Editing a nanobody against a NodS family protein

A glutamine on one of the target's strands sits at the centre of this site, with two nanobody loops gathered around it and a helix lying alongside. The target is a NodS family protein from Sphingomonadaceae, possibly just one domain of it. Every structure and outcome here is a computed prediction, and none comes from an assay.

Target sequence: MRFRCAGGTLTSMLARHCCQLLAADVSETALKRARNRCHALPNVDFATMQFPRQAPSASGFDLVVLSEVAYYWDDADINRAADWLAGLQSNSVILLVHYILETDYPQTGDEAVEKLLSALGDNVRQCRGDRHEKYRLDLWLKN

Starting nanobody: DVQLVESGGGLVQPGGSLRLSCAASESTISTYAMAWYRQGPGEQRELVAVIYSSGSAKYADSVKGRFTISRDNAKNMVYLLMSNLRPEDTAVYYCNRYNNRPWGQGTQVTVSS

A model of the two together, with the target as the first chain:
């Protein structure tokens, strides 16, 4: 499962490593661009979705990619996202990629990822992290 | 992958202070949220404090204002400064990546008059 499609470059790269990929975004314009880039990839489906307020059943996914979404969330949405992720099967992979410099959003990328990790509690464990000048990468496993 | 060794425990009088250290080897810890836990006699392990990779920290209510978690990424170290210690702070203290399960041997802190 990938949230936020941003033109579809990451979606097309992920599709090579999945049997089935659902790519979701709130923006119909971003989905249109992503569909165009990925039109030859039969294993990619697209949906308009305001995650975490709208979400499919978690039970069908073993990889979730949260890219550039969490700093838009208020505290209630952080908790909704945590509740949804807690429903993943054991050893599901959660990959987070977020910008970490100053933003106009309610919170920074660091604040959002930290709140999500705290809200998940014992539901996840930290497997890998990386920090670049502008971005953080976090890889968590569902317990 | 990451090996962590706790140290700095000991016997201290009520009102005293101790500084616990957590040394990481083999791998950098700068990108992880790190935590101190404790387990007192006959009790379950409980979270004491978390320090995130950004440097922000959170504390259990029972230790707020008395304990300070910090990190030194250059030395690959995490610390817990404990002040105004009370008998109920007596426990084995453990350091690990926040929410990760395999815990080391810990370091014993005993607060007794």
């Amino acid at each position: 499962m990938r949230f936020r499609c941003a033109g579809g470059t990451l979606t097309s790269m992920l599709a090579r490593h999945c049997c089935q990929l659902l790519a979701a975004d709130v923006s119909e314009t971003a989905l249109k661009r992503a569909r165009n880039r990925c039109h030859a990839l039969p294993n990619v489906d697209f949906a308009t979705m305001q995650f975490p307020r709208q979400a499919p059943s978690a039970s069908g996914f073993d990889l979730v990619v949260l890219s550039e979404v969490a700093y838009y969330w208020d505290d209630a949405d952080i908790n909704r996202a945590a509740d949804w992720l807690a429903g993943l099967q054991s050893n599901s992979v959660i990959l987070l990629v977020h910008y970490i410099l100053e933003t106009d959003y309610p919170q920074t990328g660091d604040e959002a990822v930290e709140k999500l990790l705290s809200a998940l509690g014992d539901n996840v464990r930290q497997c890998r992290g990386d920090r670049h000048e502008k971005y953080r990468l976090d890889l968590w496993l569902k317990n | 992958d990451v090996q962590l060794v706790e140290s700095g425990g000991g016997l201290v009088q009520p009102g005293g202070s101790l500084r616990l250290s957590c040394a990481a080897s083999e791998s950098t810890i700068s990108t992880y949220a790190m935590a101190w836990y404790r387990q007192g006699p006959g009790e379950q392990r409980e979270l004491v404090a978390v320090i995130y990779s950004s440097g922000s920290a959170k504390y259990a209510d029972s230790v707020k204002g008395r304990f300070t978690i910090s990190r030194d990424n250059a030395k690959n170290m995490v610390y817990l400064l404990m002040s105004n210690l009370r008998p109920e702070d007596t426990a084995v203290y453990y350091c690990n990546r926040y929410n990760n399960r395999p815990w080391g041997q810990g370091t014993q802190v005993t607060v007794s008059s």

Numbering runs sequentially along each chain, without an antibody scheme. The glutamine is target Q126, on the strand from V124 to R131, which the binder's CDR1 and CDR3 loops contact. CDR2 meets the helical part of the site at target D110 and E114, and CDR3 reaches it at L117. Each trial edits the best binder so far, called the incumbent, and is judged against it.

Trial 1 replaces binder Y52, a CDR2 tyrosine resting against target E114. What's the likely effect of Y52P?

Prediction: Likely a large loss in binding, so the incumbent stays. The variant cannot be placed on the target with confidence. Proline removes the aromatic ring and constrains the backbone, and either change could unsettle the loop facing the helix.

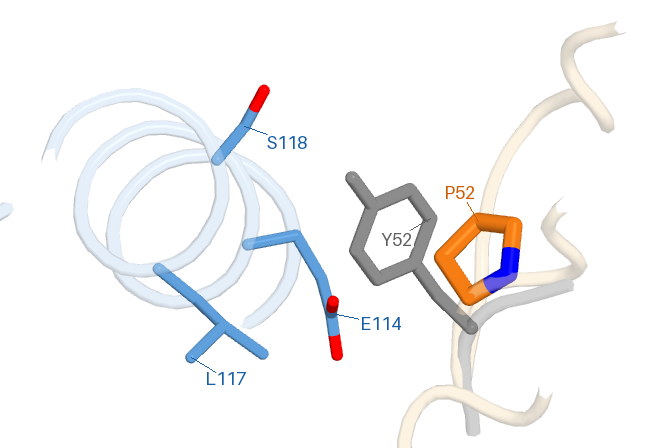
Y52P near target E114, L117 and S118, with the old side chain gray, the new one orange and target residues blue. The close-ups each come from a single predicted structure, whose polar contacts are dashed; the text counts only contacts that most of the models share.

Trial 2 pairs Y32H with S56G. Binder Y32, in CDR1, lies against target Q126 and R128, while S56, in CDR2, hydrogen-bonds to target E114. Does the pair compromise binding?

Prediction: Yes, binding is compromised, and neither edit is kept. H32 touches the same residues as the tyrosine, but G56 makes no lasting contact. The missing serine hydroxyl or the smaller, more polar ring could be responsible.

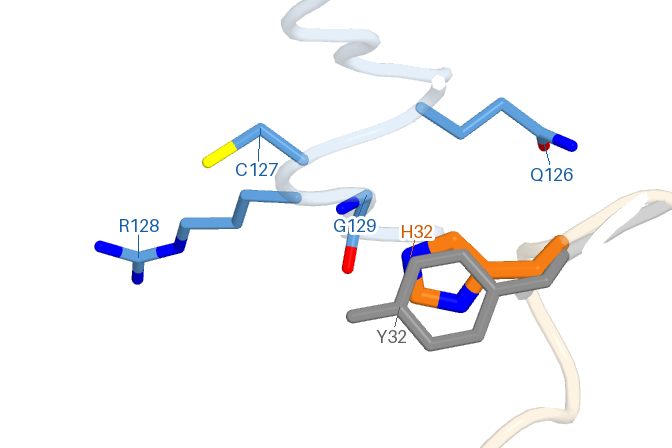
Y32H beside target Q126, C127, R128 and G129.

Trial 3 combines A33L and N100S. The backbone of binder A33, in CDR1, hydrogen-bonds to target Q126. Binder N100, in CDR3, leans on target R125 and bonds to the Q126 backbone. Is the variant better, worse or tied?

Prediction: Much worse, and the incumbent stands. No reliable binding position emerges. Leucine may crowd a close approach to the strand, or serine may be too short to replace the asparagine's bond.

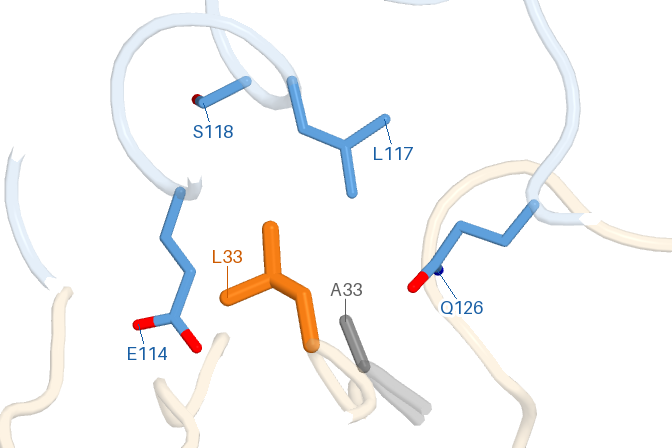
A33L with target E114, L117, S118 and Q126.

Trial 4 changes only binder Y32, the ring against target Q126 and R128. What is Y32S likely to do?

Prediction: Likely a loss in binding, so tyrosine stays. S32 only grazes Q126 and no longer reaches R128. A broad ring can lie along the long side chains of glutamine and arginine, and serine probably offers too little surface to do so.

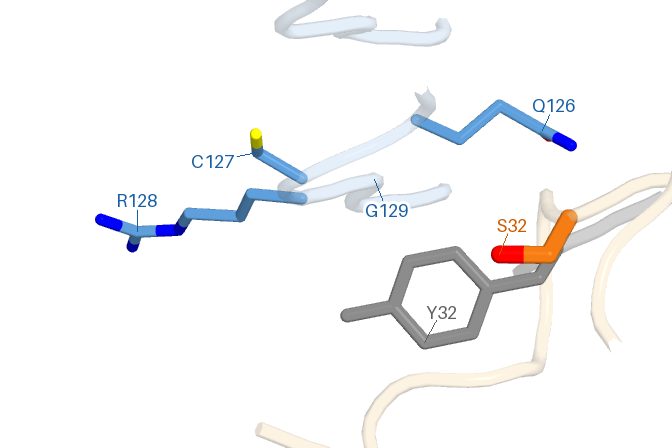
Y32S beside target Q126, C127, R128 and G129.

Trial 5 makes Y52G and R101K. Binder Y52 sits against target E114, and R101, in CDR3, just brushes target D122. Do these edits weaken binding?

Prediction: Yes, severely, and both are dropped. The modelled placement becomes uncertain. Glycine removes the whole side chain at 52, an obvious suspect, but lysine may contribute even though it keeps the positive charge.

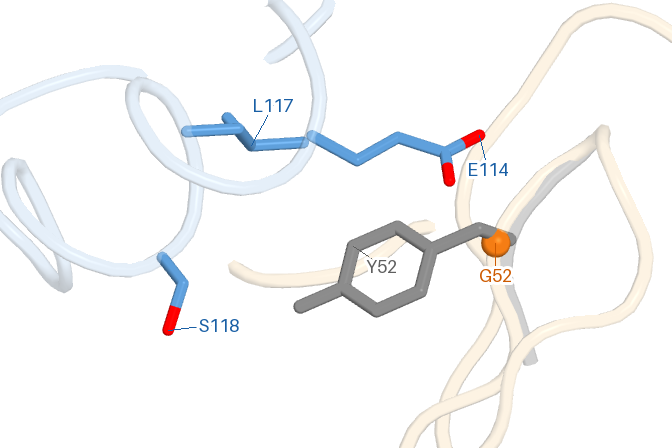
Y52G near target E114, L117 and S118.

Trial 6 edits binder R101 alone, with its faint touch on target D122. Would you tag R101G better, worse or a tie?

Prediction: Far worse, so arginine remains. No dependable complex is predicted, which such a slight contact does not explain. Glycine may make CDR3 too flexible, or the arginine's charge may matter near the acidic D122.

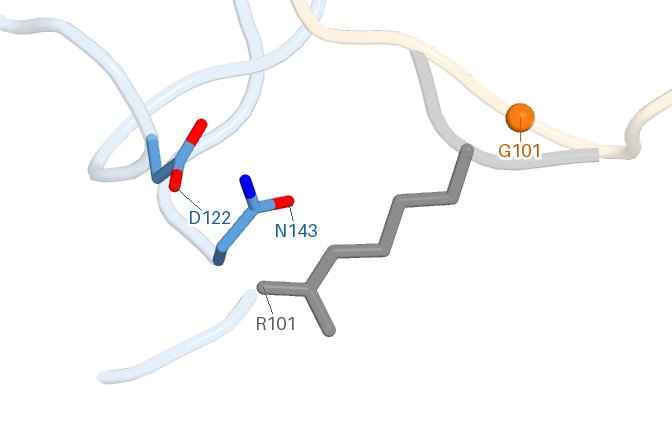
R101G laid onto the earlier design's pose, with target D122 and N143.

Trial 7 turns to binder T31 in CDR1, which nestles against target G129 and D130. What effect would you expect from T31R?

Prediction: Likely a large loss in binding, leaving the incumbent unchanged. The variant finds no convincing position on the target. Arginine might seem suited to D130, but it is long, and target R128 and R131 are nearby. Crowding or charge repulsion could outweigh any attraction.

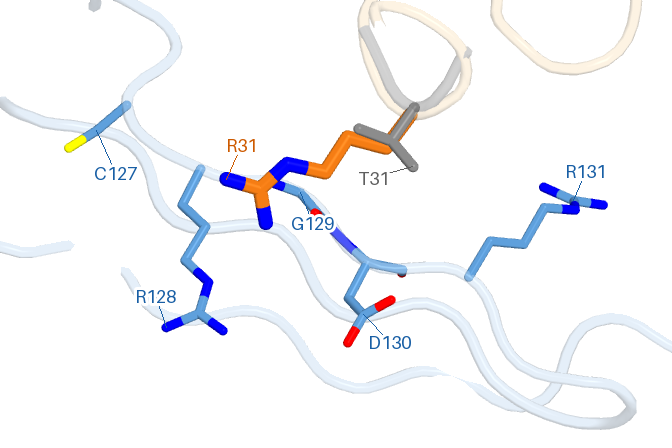
T31R laid onto the earlier design's pose, along target C127 to R131.

Trial 8 stays with binder T31 and its contacts with target G129 and D130. Does T31S compromise binding?

Prediction: It doesn't; it strengthens it, and the T31S design becomes the incumbent. S31 retains both contacts and adds a hydrogen bond to the G129 backbone. Serine is threonine without its methyl group, and shedding that group may let the hydroxyl turn toward the strand.

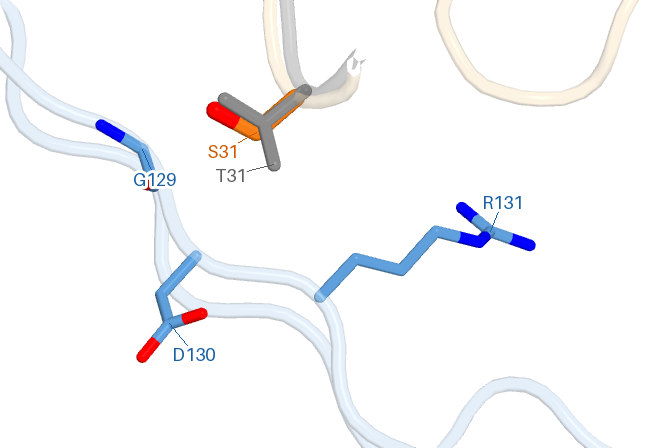
T31S beside target G129, D130 and R131.

Trial 9 revisits binder Y52, still against target E114. Does Y52S rate as better, worse or a tie?

Prediction: Worse by a wide margin, so tyrosine stays. The binder's position can no longer be trusted. Serine offers a hydroxyl, as tyrosine does, but much closer to the backbone, which suggests that this position needs the ring's reach or surface.

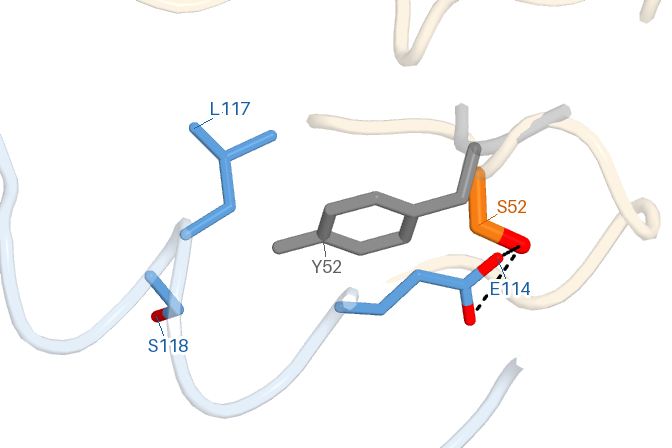
Y52S near target E114, L117 and S118.

Trial 10 joins Y32K and R97Y. In this incumbent, binder Y32 lies against target Q126 and R128 and hydrogen-bonds to the C127 backbone. Binder R97, in CDR3, bonds to the target's Q126 backbone. What's the likely effect of the pair?

Prediction: Likely a steep loss in binding, and neither edit carries forward. K32 keeps the C127 bond but loses the ring's packing, Y97 only skims Q126, and binder N100 stops packing against Q126. The hold on the strand seems to loosen from both loops, though the edits cannot be judged separately.

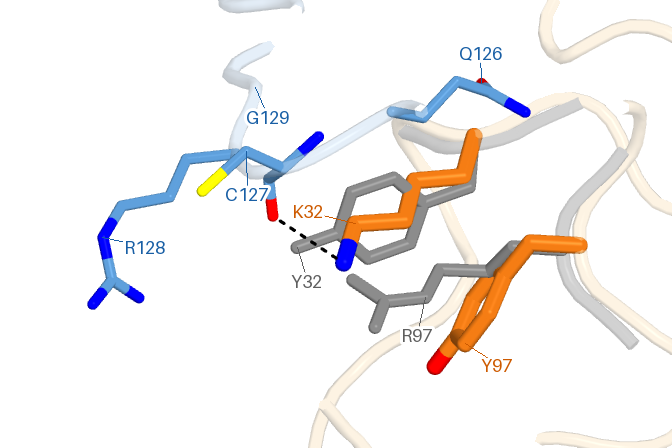
Y32K and R97Y beside target Q126, C127, R128 and G129.

Trial 11 makes Y52I and S54Y, both in CDR2. Binder Y52 contacts target E114, while S54 touches target D110 and hydrogen-bonds to E114. Is binding compromised?

Prediction: Yes, badly, and the incumbent holds. No clear arrangement of the complex emerges. Branched isoleucine may be a poor substitute for a flat ring, and tyrosine may be too bulky where serine approaches the acidic helix.

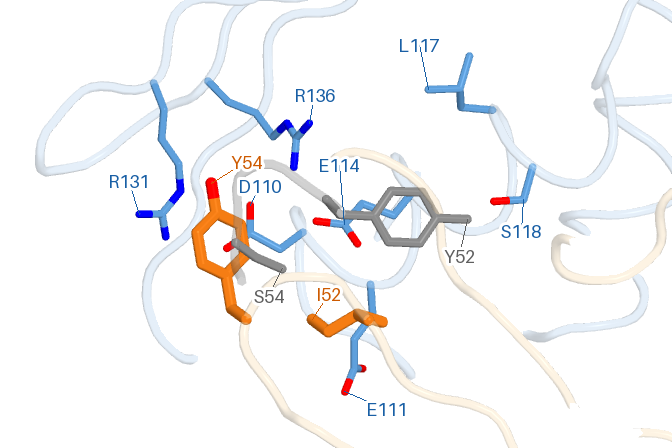
Y52I and S54Y with target residues including D110, E114, R131 and R136.

Trial 12 alters binder N100, which now rests against target R125 and Q126 and bonds to the Q126 backbone. Which tag fits N100F: better, worse or tie?

Prediction: Much worse, so asparagine is retained. F100 touches only R125. Elsewhere, binder R97 loses its bond to the Q126 backbone and S31 loses contact with target D130. Phenylalanine has no side-chain group to replace the amide's hydrogen bond, and its bulk may displace neighbouring contacts.

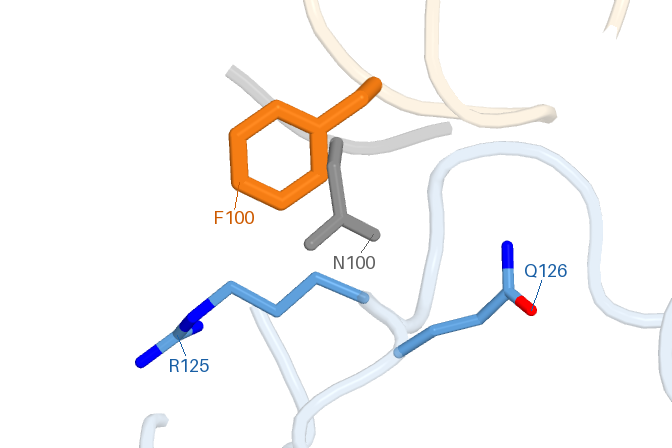
N100F beside target R125 and Q126.

Trial 13 returns to binder Y52 and its contact with target E114. What is Y52N likely to do?

Prediction: Likely a large loss in binding, and the edit is discarded. The model cannot settle on a placement. An amide could in principle hydrogen-bond to glutamate, so polarity alone appears insufficient here.

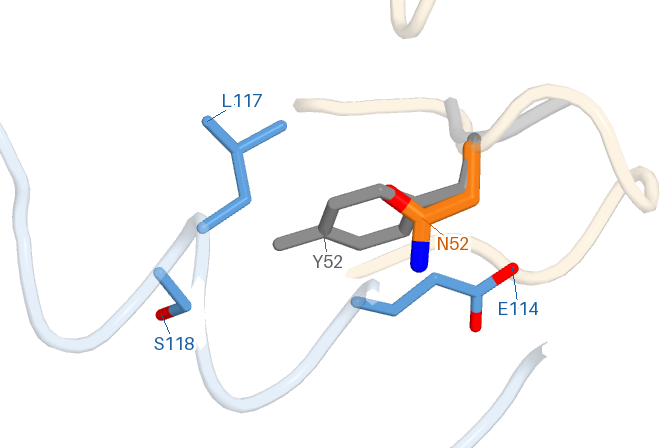
Y52N laid onto the earlier design's pose, near target E114, L117 and S118.

Trial 14 combines Y32F and Y52H. Binder Y32 lies against target Q126 and R128 and bonds to the C127 backbone, while Y52 rests on target E114. Does this pair compromise binding?

Prediction: No, it strengthens it, and both edits join S31 in the new incumbent. F32 gives up the hydrogen bond but lies against Q126, C127 and R128, and H52 keeps the E114 contact. Binder R45, in the framework, gains a salt bridge to target D122. Both edits preserve a flat aromatic ring, which may be why they fit, but neither can be credited alone.

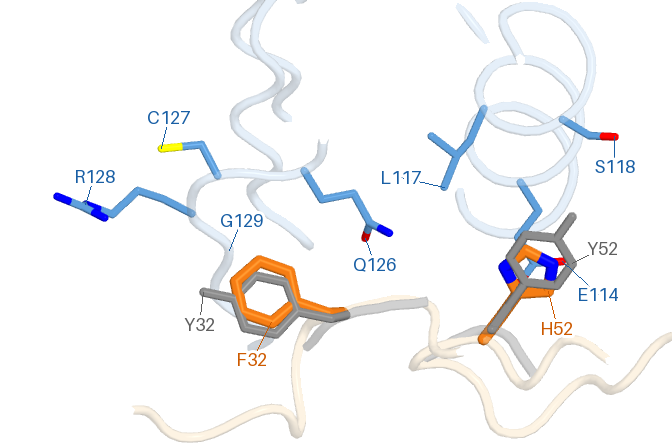
Y32F and Y52H with target residues including E114, Q126, C127 and R128.

Trial 15 makes F32M and R97N. Binder F32 covers target Q126, C127 and R128, and R97 hydrogen-bonds to the Q126 backbone. Is the result better, worse or tied?

Prediction: Far worse, so the incumbent stays. M32 makes only glancing contact with Q126 and C127, while N97 bonds to Q126 through its own backbone. The R45 salt bridge disappears, as do the bonds from binder S53 to target R131 and from the binder's Y98 backbone to Q126. Such scattered losses suggest that the whole binder shifts, through either edit or both.

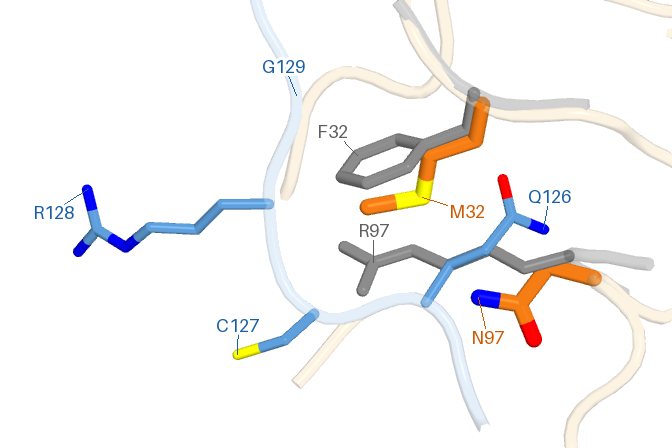
F32M and R97N beside target Q126, C127, R128 and G129.

Trial 16 pairs A33D with Y98L. Binder A33 and Y98 both hydrogen-bond to target Q126 through their backbones. Y98, in CDR3, also lies against target L117 and S118 and bonds to S118. What's the likely effect?

Prediction: Likely a large loss in binding, and neither edit is kept. The variant has no well-supported position on the target. Aspartate may bury a charge in a tight space, while leucine lacks tyrosine's ring and hydroxyl for meeting the helix.

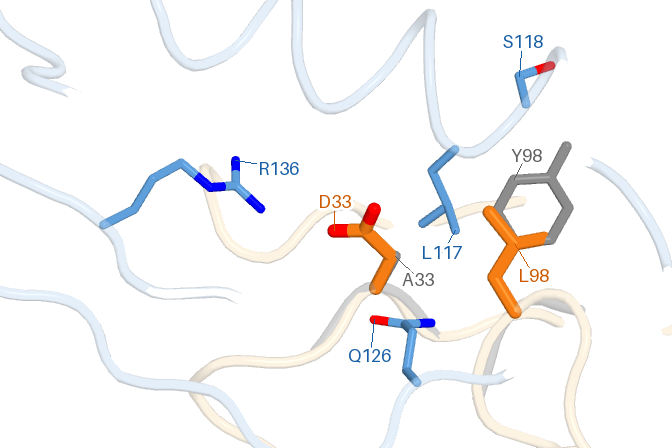
A33D and Y98L laid onto the earlier design's pose, with target L117, S118, Q126 and R136.

The best design overall comes from trial 14 and carries T31S, Y32F and Y52H. It is predicted to bind far better than the starting nanobody, with a confidently modelled interface.

Final nanobody: DVQLVESGGGLVQPGGSLRLSCAASESTISSFAMAWYRQGPGEQRELVAVIHSSGSAKYADSVKGRFTISRDNAKNMVYLLMSNLRPEDTAVYYCNRYNNRPWGQGTQVTVSS

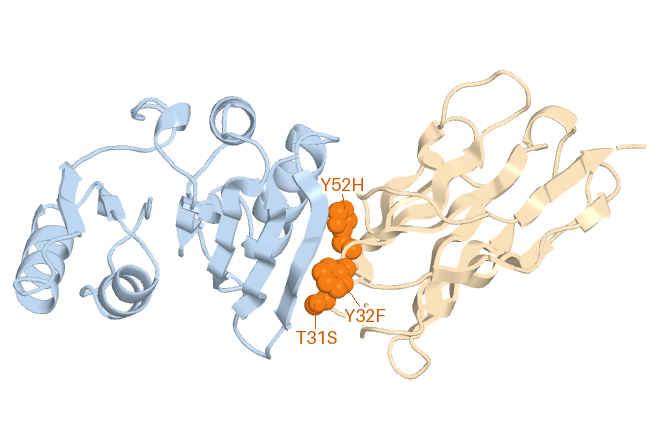
The whole final complex, with the target pale blue, the binder pale orange and the side chains that differ from the start as orange spheres.

The predictions favor a binder that grips the target's strand around Q126. Backbone hydrogen bonds come from binder A33 and Y98, while R97 and N100 bond to the target's own backbone. Further along, the strand seems to want a small hydroxyl side chain at binder position 31, facing G129, and a broad ring at 32, against Q126 to R128.

On the helical side, the predictions favor an aromatic ring at binder 52 against target E114: tyrosine, or histidine, tested only alongside F32. The best design also keeps S54 at target D110 and E114, and Y98 at L117 and S118. Binder N99 bonds to the target backbone at L117 and G121, S53 to target R131, and R45 to target D122, though none of these last three binder residues is tested by an edit.

The clearest things to avoid are arginine at 31, serine at 32, small or non-aromatic residues at 52, phenylalanine at 100 and glycine at 101. Replacements at 33, 54, 56, 97 and 98 fare poorly only in pairs, so the predictions favor leaving those positions alone with less certainty.